# Fitting a minibinder to zinc finger BED domain-containing protein 5

How can a small helical protein cover exposed leucine and phenylalanine side chains while also accommodating nearby lysines and polar loops? That is the problem posed by this site on zinc finger BED domain-containing protein 5, from Ecdysozoa. Every structure and binding effect described here is computed, not measured.

The target, possibly one domain of the protein: MVSADAKKKCRQYSQEYLKFGFIPSFYNETMPMCLLCQKVFTNDAMKRSKMKVHLERVHPDMKNKDVEFFKVLKEKIRNQPNLKSFFKAPGTVDY

The 88-residue starting binder: SNEMAKIMADGAKIADDHETFQAKLYNSDEDQLKAGRKILKNAEKTYKKSQKQLKKAKKDGDKQDIADLEELIPLLAQTINFLKAQLQ

Modelled complex:
Amino acid sequence: MVSADAKKKCRQYSQEYLKFGFIPSFYNETMPMCLLCQKVFTNDAMKRSKMKVHLERVHPDMKNKDVEFFKVLKEKIRNQPNLKSFFKAPGTVDY
Amino acid sequence: SNEMAKIMADGAKIADDHETFQAKLYNSDEDQLKAGRKILKNAEKTYKKSQKQLKKAKKDGDKQDIADLEELIPLLAQTINFLKAQLQ
């Protein structure tokens, strides 16, 4: 069965979630990812209350950052080399 | 060298496994933690082997291995840190 409504409703990302430091995961857009620690949550956490609790409990020093801080952080993470990119980059030594 | 080839193969597998782990929906939190801990253990083991191999490469003057390991080691450390946070 492929319908989201037939099993349970899939929560949609809201652009307001960026101010809590969350984006849709680069790997699965139905799963929110915290930009500060890159923890990926299930779709159940795709709501303001869950994201706010995570930010306040896990990243209390960052809870007052504005949306522009998180926009910059998103681009930095998106463009940052990671372990996967090391093995896909041109000029990487083949073994 | 044979050890460099093992490190690179292990690193590539860790990268693939971590990408899959981040995208996969698990049936239970227990299954997710089990899968993540296995990747973390492999990443920590490969990190230690890479550090040992860097020391050897520096002693031997192997400039290519030094460059590869100096790029790889920080990325393994980053992956380890993300896994630790993701398994909290």
């Amino acid at each position: 069965m492929v319908s989201a409504d037939a099993k349970k409703k899939c929560r949609q990302y809201s652009q307001e979630y960026l101010k809590f430091g969350f984006i849709p995961s680069f790997y699965n857009e139905t799963m929110p990812m915290c930009l500060l620690c890159q923890k990926v949550f299930t779709n159940d956490a795709m709501k303001r209350s869950k994201m706010k609790v995570h930010l306040e409990r896990v990243h209390p020093d960052m809870k007052n950052k504005d949306v522009e801080f998180f926009k910059v952080l998103k681009e930095k993470i998106r463009n940052q080399p990671n372990l996967k990119s090391f093995f896909k980059a041109p000029g990487t030594v083949d073994y | 060298s044979n050890e460099m080839a093992k490190i690179m193969a292990d690193g590539a597998k860790i990268a693939d496994d971590h990408e899959t782990f981040q995208a996969k929906l698990y049936n239970s939190d227990e299954d997710q933690l089990k899968a993540g801990r296995k990747i973390l253990k492999n990443a920590e083991k490969t990190y230690k082997k890479s550090q040992k191999q860097l020391k050897k490469a520096k002693k031997d003057g192997d400039k290519q291995d030094i460059a590869d390991l100096e790029e790889l080691i920080p990325l393994l450390a980053q992956t380890i840190n993300f896994l630790k946070a993701q398994l909290q």

The binder meets the target mainly through its first and third helices. Each candidate adds mutations to the current lead, the best binder so far, and is compared with it.

## p.Gln22Lys

What does a positive charge do late in helix 1? Computed binding goes down. Gln22 rests against target Tyr27, but the lysine variant cannot be placed reliably, leaving the cause unclear.

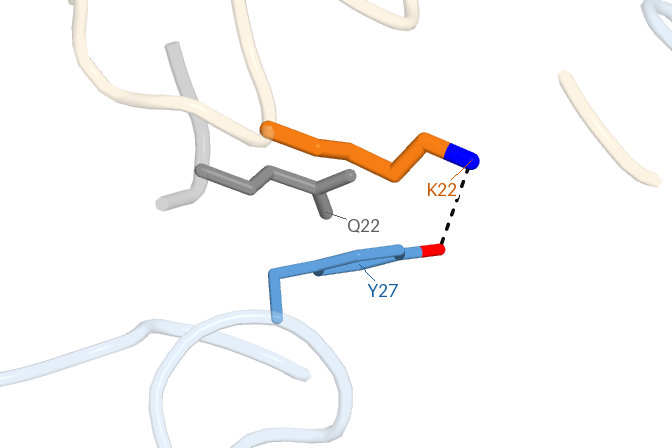
p.Gln22Lys beside target Tyr27, with the old side chain gray, the new one orange and target residues blue. In every panel, a dashed line is a polar contact in that particular model; the text counts only contacts that most of the models share.

## p.Met4Leu/p.Asp16Ala

How do leucine and alanine fare in helix 1? They are strongly disfavored by the calculation. Met4 originally touches target Tyr95, and Asp16 forms a salt bridge with target Lys84. Alanine cannot pair charges, but the pose is uncertain and either mutation could be responsible.

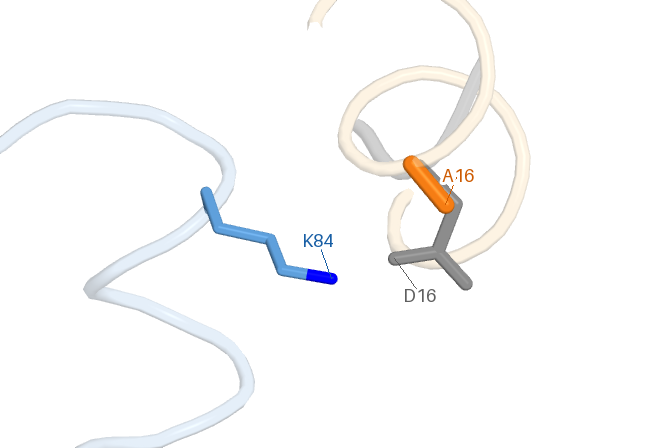
p.Asp16Ala near target Lys84, overlaid on the earlier pose.

## p.Glu19Lys/p.Ala23Lys

What if helix 1 takes two lysines? The pair is predicted to be deleterious. Glu19 pairs with target Lys84, while Ala23 grazes target Tyr27 and Met31. Repulsion from Lys84 is plausible, though no dependable structure confirms it.

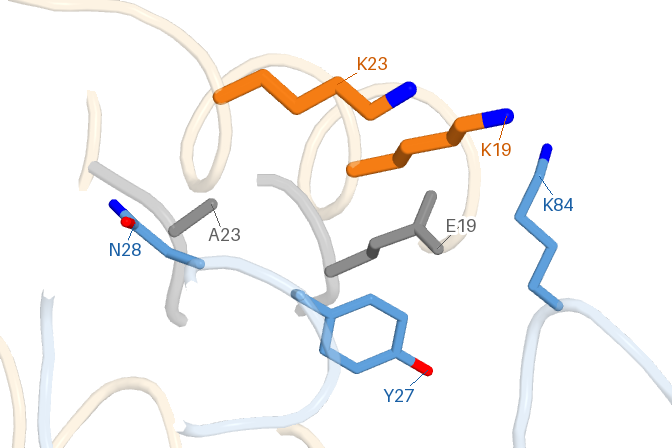
p.Glu19Lys/p.Ala23Lys with target Tyr27, Asn28 and Lys84.

## p.Glu19Ile/p.Asp65Ala

What follows from removing two acids? Computed binding goes up, and this becomes the current lead. Ile19 gives up the salt bridge but still lies against target Tyr27 and Lys84, whose ring and hydrocarbon stem can suit a nonpolar neighbor. In helix 3, position 65 only brushes target Tyr95 before and after, while binder Gln64 and Asp68 gain contacts with that tyrosine. Neither mutation can claim sole credit.

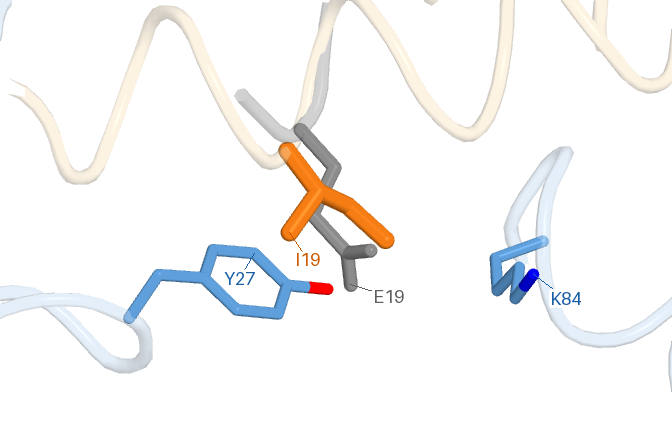
p.Glu19Ile beside target Tyr27 and Lys84.

## p.Gly11Ala/p.Ala23Asp

How does enlarging two small helix 1 residues play out? It is computed to be highly unfavorable, with no trustworthy pose. Gly11 skims target Leu83 and Phe87, so an added methyl might crowd them. Ala23 sits against target Tyr27, where a charge may be unwelcome.

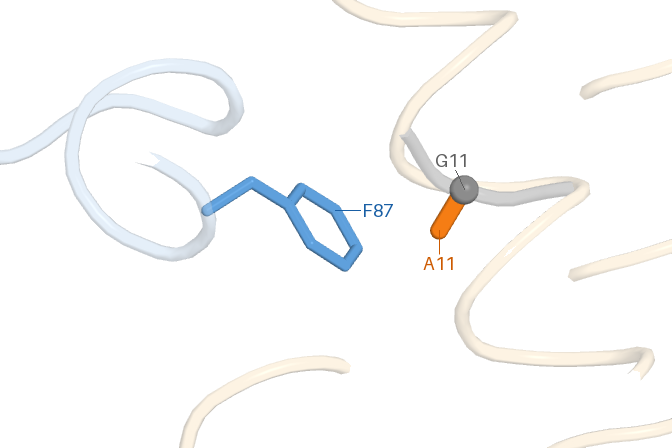
p.Gly11Ala near target Phe87, overlaid on the earlier pose.

## p.Gln22Lys

What does Lys22 do alongside Ile19 and Ala65? Computed binding falls steeply. The glutamine it replaces still contacts target Tyr27, and the variant's placement is too uncertain to explain the loss.

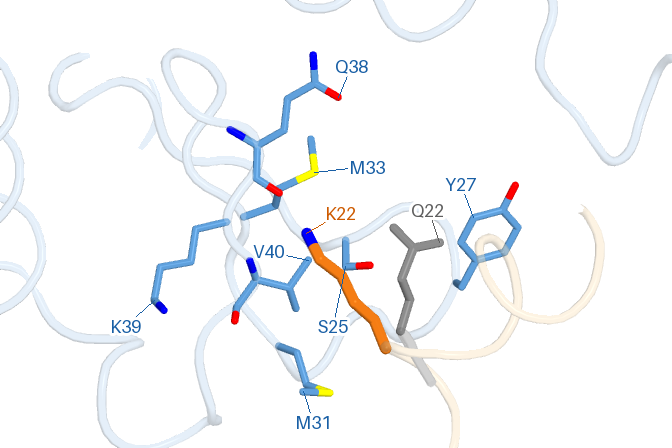
p.Gln22Lys overlaid on the earlier pose, amid target residues including Tyr27, Met31 and Val40.

## p.Gln86Glu

What happens when an amide in helix 3 becomes an acid? The swap is strongly disfavored. Gln86 hydrogen-bonds to the backbone of target Val40, whereas Glu86 holds no lasting contact. Glutamate has a similar shape but lacks the amide's hydrogen-bond donor, which this loop may require.

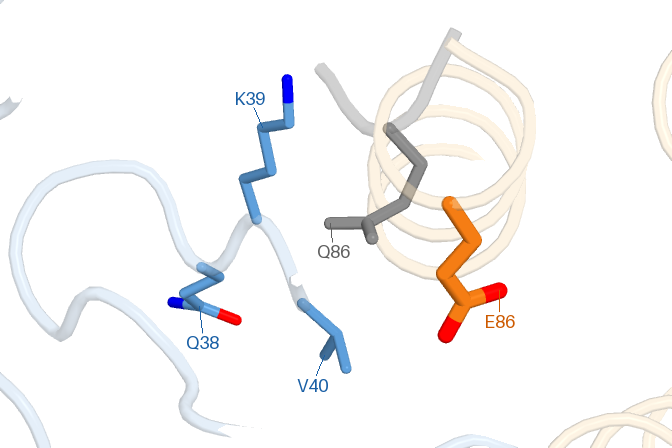
p.Gln86Glu with target Gln38, Lys39 and Val40.

## p.Ala15Leu/p.Glu71Lys

How do added bulk in helix 1 and a charge reversal in helix 3 combine? They are predicted to be severely deleterious. Ala15 nestles against target Leu83 and Lys84, and Glu71 against target Phe86. Leucine may be too large, but the unresolved pose and paired mutations leave that a guess.

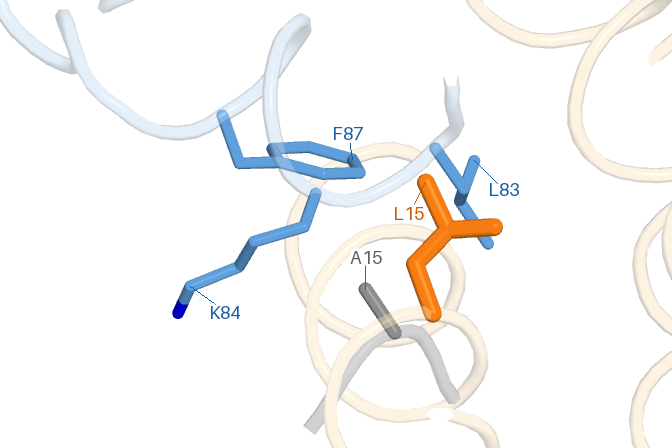
p.Ala15Leu overlaid on the earlier pose, with target Leu83, Lys84 and Phe87.

## p.Ala23Asp

What does Asp23 do alone? It lowers computed binding. The backbone hydrogen bond to target Asn28 survives, but alanine's contact with target Tyr27 disappears, suggesting that a methyl suits this ring better than a carboxylate does.

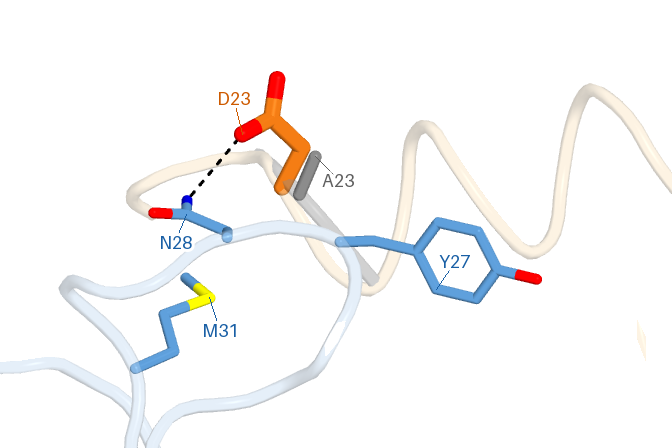
p.Ala23Asp near target Tyr27, Asn28 and Met31.

## p.His18Glu

How is an acid received at position 18 of helix 1? It is favored by the calculation and carried forward. His18 has no persistent target contact, and Glu18 only grazes target Leu83. Binder Phe82 shifts from target Gln38 to Val40, but the contacts offer no clear explanation.

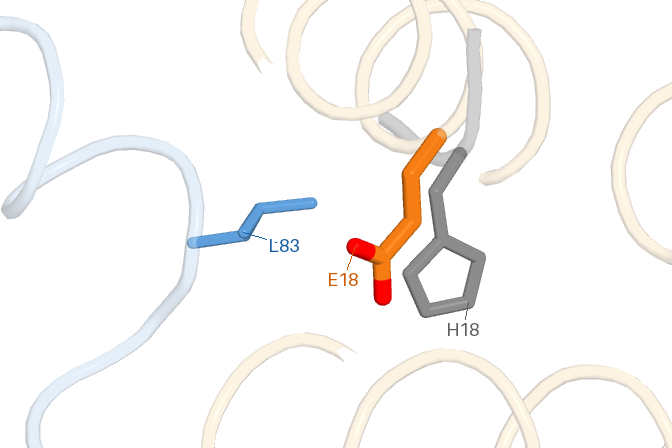
p.His18Glu beside target Leu83.

## p.Gln22Asp

What about a negative charge at position 22? It is predicted to be neutral, so the current lead stands. Asp22 keeps the contact with target Tyr27 and gains a salt bridge to target Lys84, while binder Asp16 loses its own. The exchange may simply cancel out.

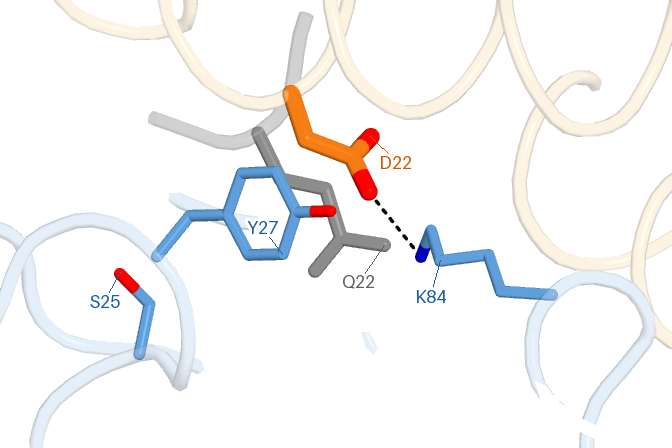
p.Gln22Asp with target Ser25, Tyr27 and Lys84.

## p.Leu75Ile/p.Gln86Glu

How does helix 3 take two size-preserving swaps? Computed binding drops sharply, and no reliable arrangement emerges. Leu75 fits among target Pro81, Asn82, Leu83 and Phe86, while Gln86 bonds to the target backbone. Glu86 is already disfavored alone, so the effect of isoleucine's different branching remains unknown.

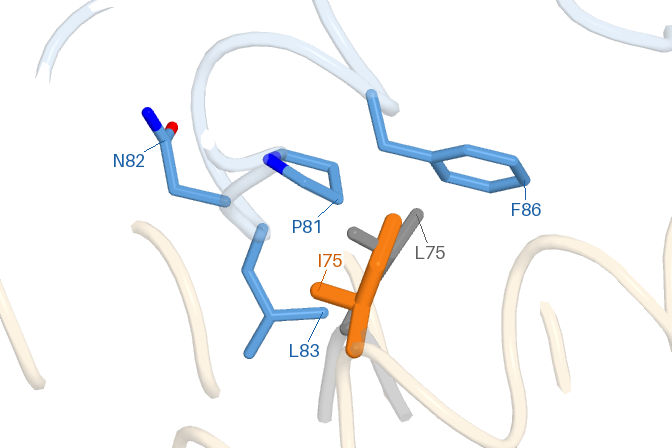
p.Leu75Ile among target Pro81, Asn82, Leu83 and Phe86.

## p.Ala15Asp/p.Gln86Tyr

What comes of an acid at 15 and an aromatic ring at 86? The combination is computed to be very unfavorable. Aspartate might bury a charge against target Leu83, and tyrosine might disrupt the bonds to target Gln38 and Val40. Without a credible pose, both ideas are tentative.

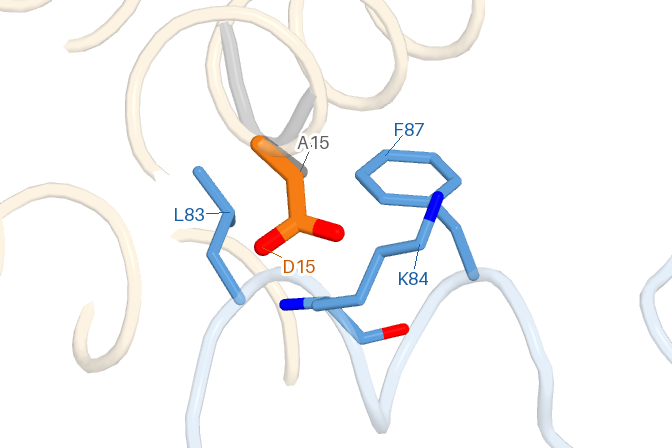
p.Ala15Asp overlaid on the earlier pose, near target Leu83, Lys84 and Phe87.

## p.Gln22Lys

How does Lys22 behave with Glu18 present? This time it is predicted to be beneficial, and it joins the current lead. Like glutamine, it leans on target Tyr27, but that ring now meets binder Leu25 and Phe82 instead of Ile19 and Ala23. Glu18, one helical turn away, may balance the new charge, which could explain the reversal.

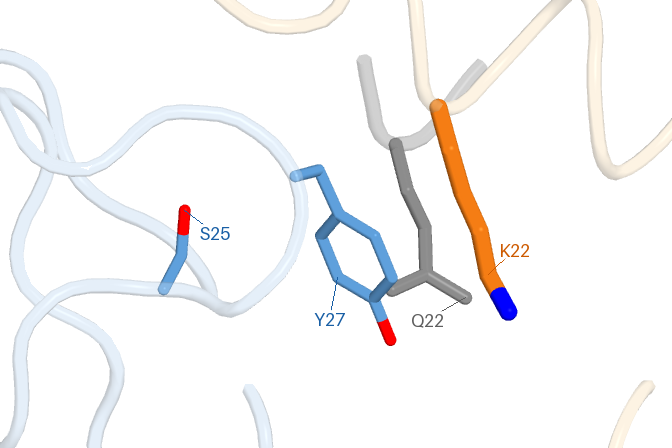
p.Gln22Lys beside target Ser25 and Tyr27.

## p.Met8Leu/p.Asp68Phe

What do leucine in helix 1 and phenylalanine in helix 3 bring? Computed binding goes far down. Met8 fits against target Phe86, Phe87 and Tyr95, whereas Leu8 makes only glancing contacts. Phe68 reaches target Phe86 but forfeits aspartate's hydrogen bond to Tyr95. Either loss could outweigh the added nonpolar surface.

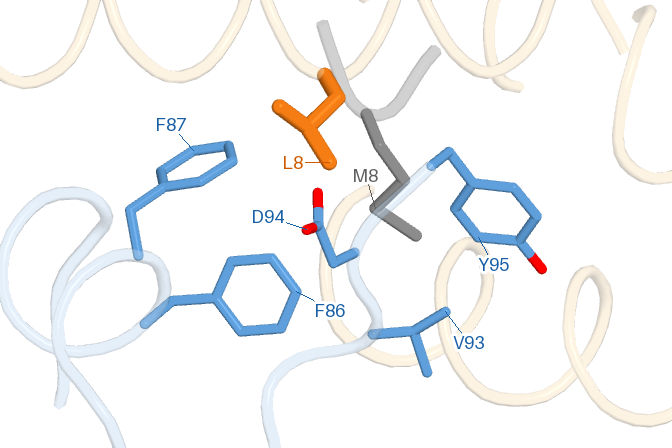
p.Met8Leu with target residues including Phe86, Phe87 and Tyr95.

## p.Gln86Met

How does a flexible nonpolar residue do at 86? The calculation strongly disfavors it. Methionine still touches target Lys39 but loses the hydrogen bonds to the backbone of target Gln38 and Val40. As with glutamate, the missing amide seems to matter.

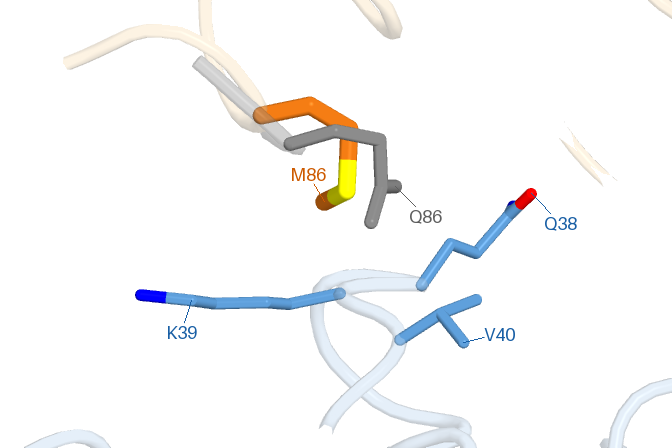
p.Gln86Met beside target Gln38, Lys39 and Val40.

## p.Ile19Glu/p.Ala85Gln

What if Glu19 returns while helix 3 gains a glutamine? The pair is computed to be favorable, and both are kept. Position 19 stays against target Lys84, without regaining its salt bridge. Gln85 retains alanine's contact with target Lys39, adds a backbone hydrogen bond to it and reaches target Cys37. That wider coverage may help, although its effect is not isolated.

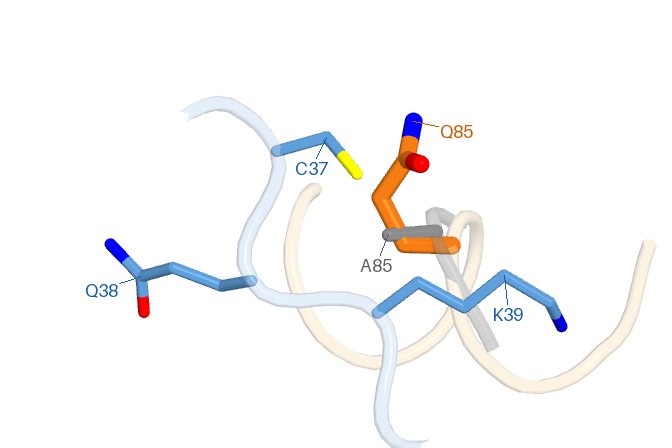
p.Ala85Gln with target Cys37, Gln38 and Lys39.

## p.Glu19Ala

What does trimming position 19 do? It is predicted to be highly deleterious. Glutamate reaches target Lys84, while alanine makes no sustained contact, and binder Leu25 also loses target Tyr27 and Val40. Reach appears useful here, though it need not be sufficient.

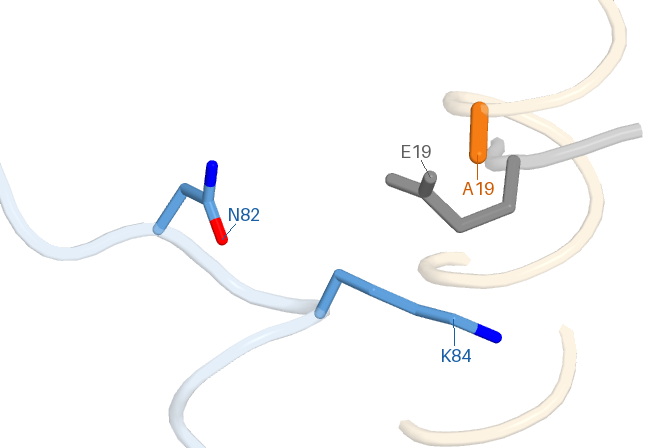
p.Glu19Ala near target Asn82 and Lys84.

## p.Glu19Leu/p.Gln85His

How do leucine at 19 and histidine at 85 compare? Computed binding declines steeply. Leu19 still meets target Lys84. His85 keeps target Cys37 and the backbone bond but no longer lies against target Lys39, and binder Gln86 loses its bond to target Gln38. A disturbed loop contact may contribute, but the mutations cannot be separated.

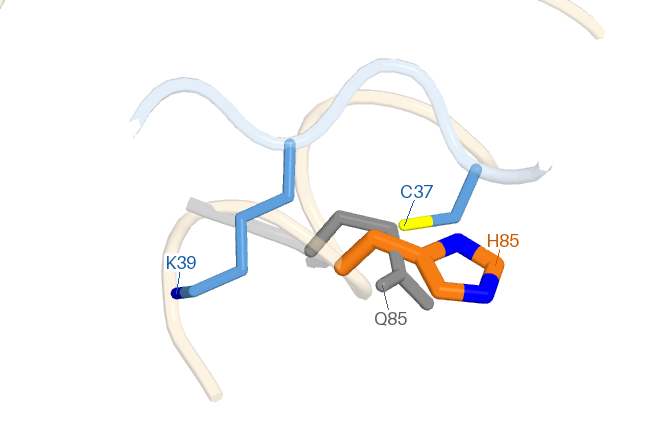
p.Gln85His beside target Cys37 and Lys39.

## What this target wants from a binder

The best design carries p.His18Glu/p.Gln22Lys/p.Asp65Ala/p.Ala85Gln. Its predicted binding is far better than the starting binder's, and its interface is modelled with confidence.

Its sequence: SNEMAKIMADGAKIADDEETFKAKLYNSDEDQLKAGRKILKNAEKTYKKSQKQLKKAKKDGDKQAIADLEELIPLLAQTINFLKQQLQ

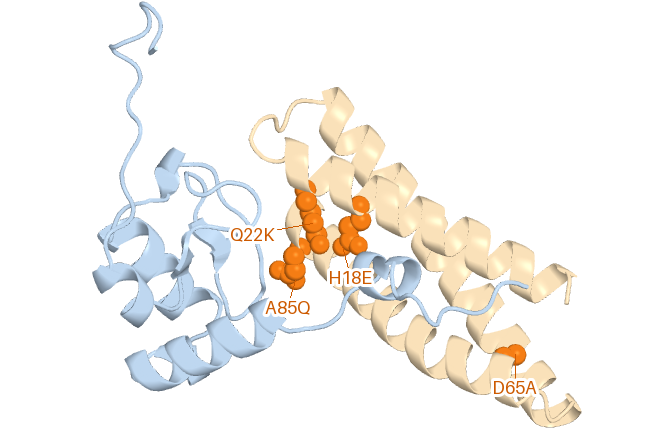
The final complex, with the target pale blue, the binder pale orange and side chains that differ from the start as orange spheres.

The predictions favor a nonpolar center, with binder Met8, Ala12, Ile14, Ala15, Leu72, Leu75 and Leu76 covering target Leu83, Phe86 and Phe87. At one edge, binder Asp68 hydrogen-bonds to target Tyr95. At the other, binder Gln85 and Gln86 engage the target loop from Cys37 to Val40. The amide at 86 is the clearest preference, since both glutamate and methionine are strongly disfavored.

Binder position 19 appears to need enough length to reach target Lys84, as glutamate and isoleucine have, though leucine alongside His85 shows that contact is no guarantee. Binder Lys22, against target Tyr27, is favored only once Glu18 is present.

The calculations argue against alanine at 19 and aspartate at 23. More tentatively, because the evidence comes from paired mutations, they discourage enlarging binder Gly11 or Ala15 and replacing Met8 or Asp68.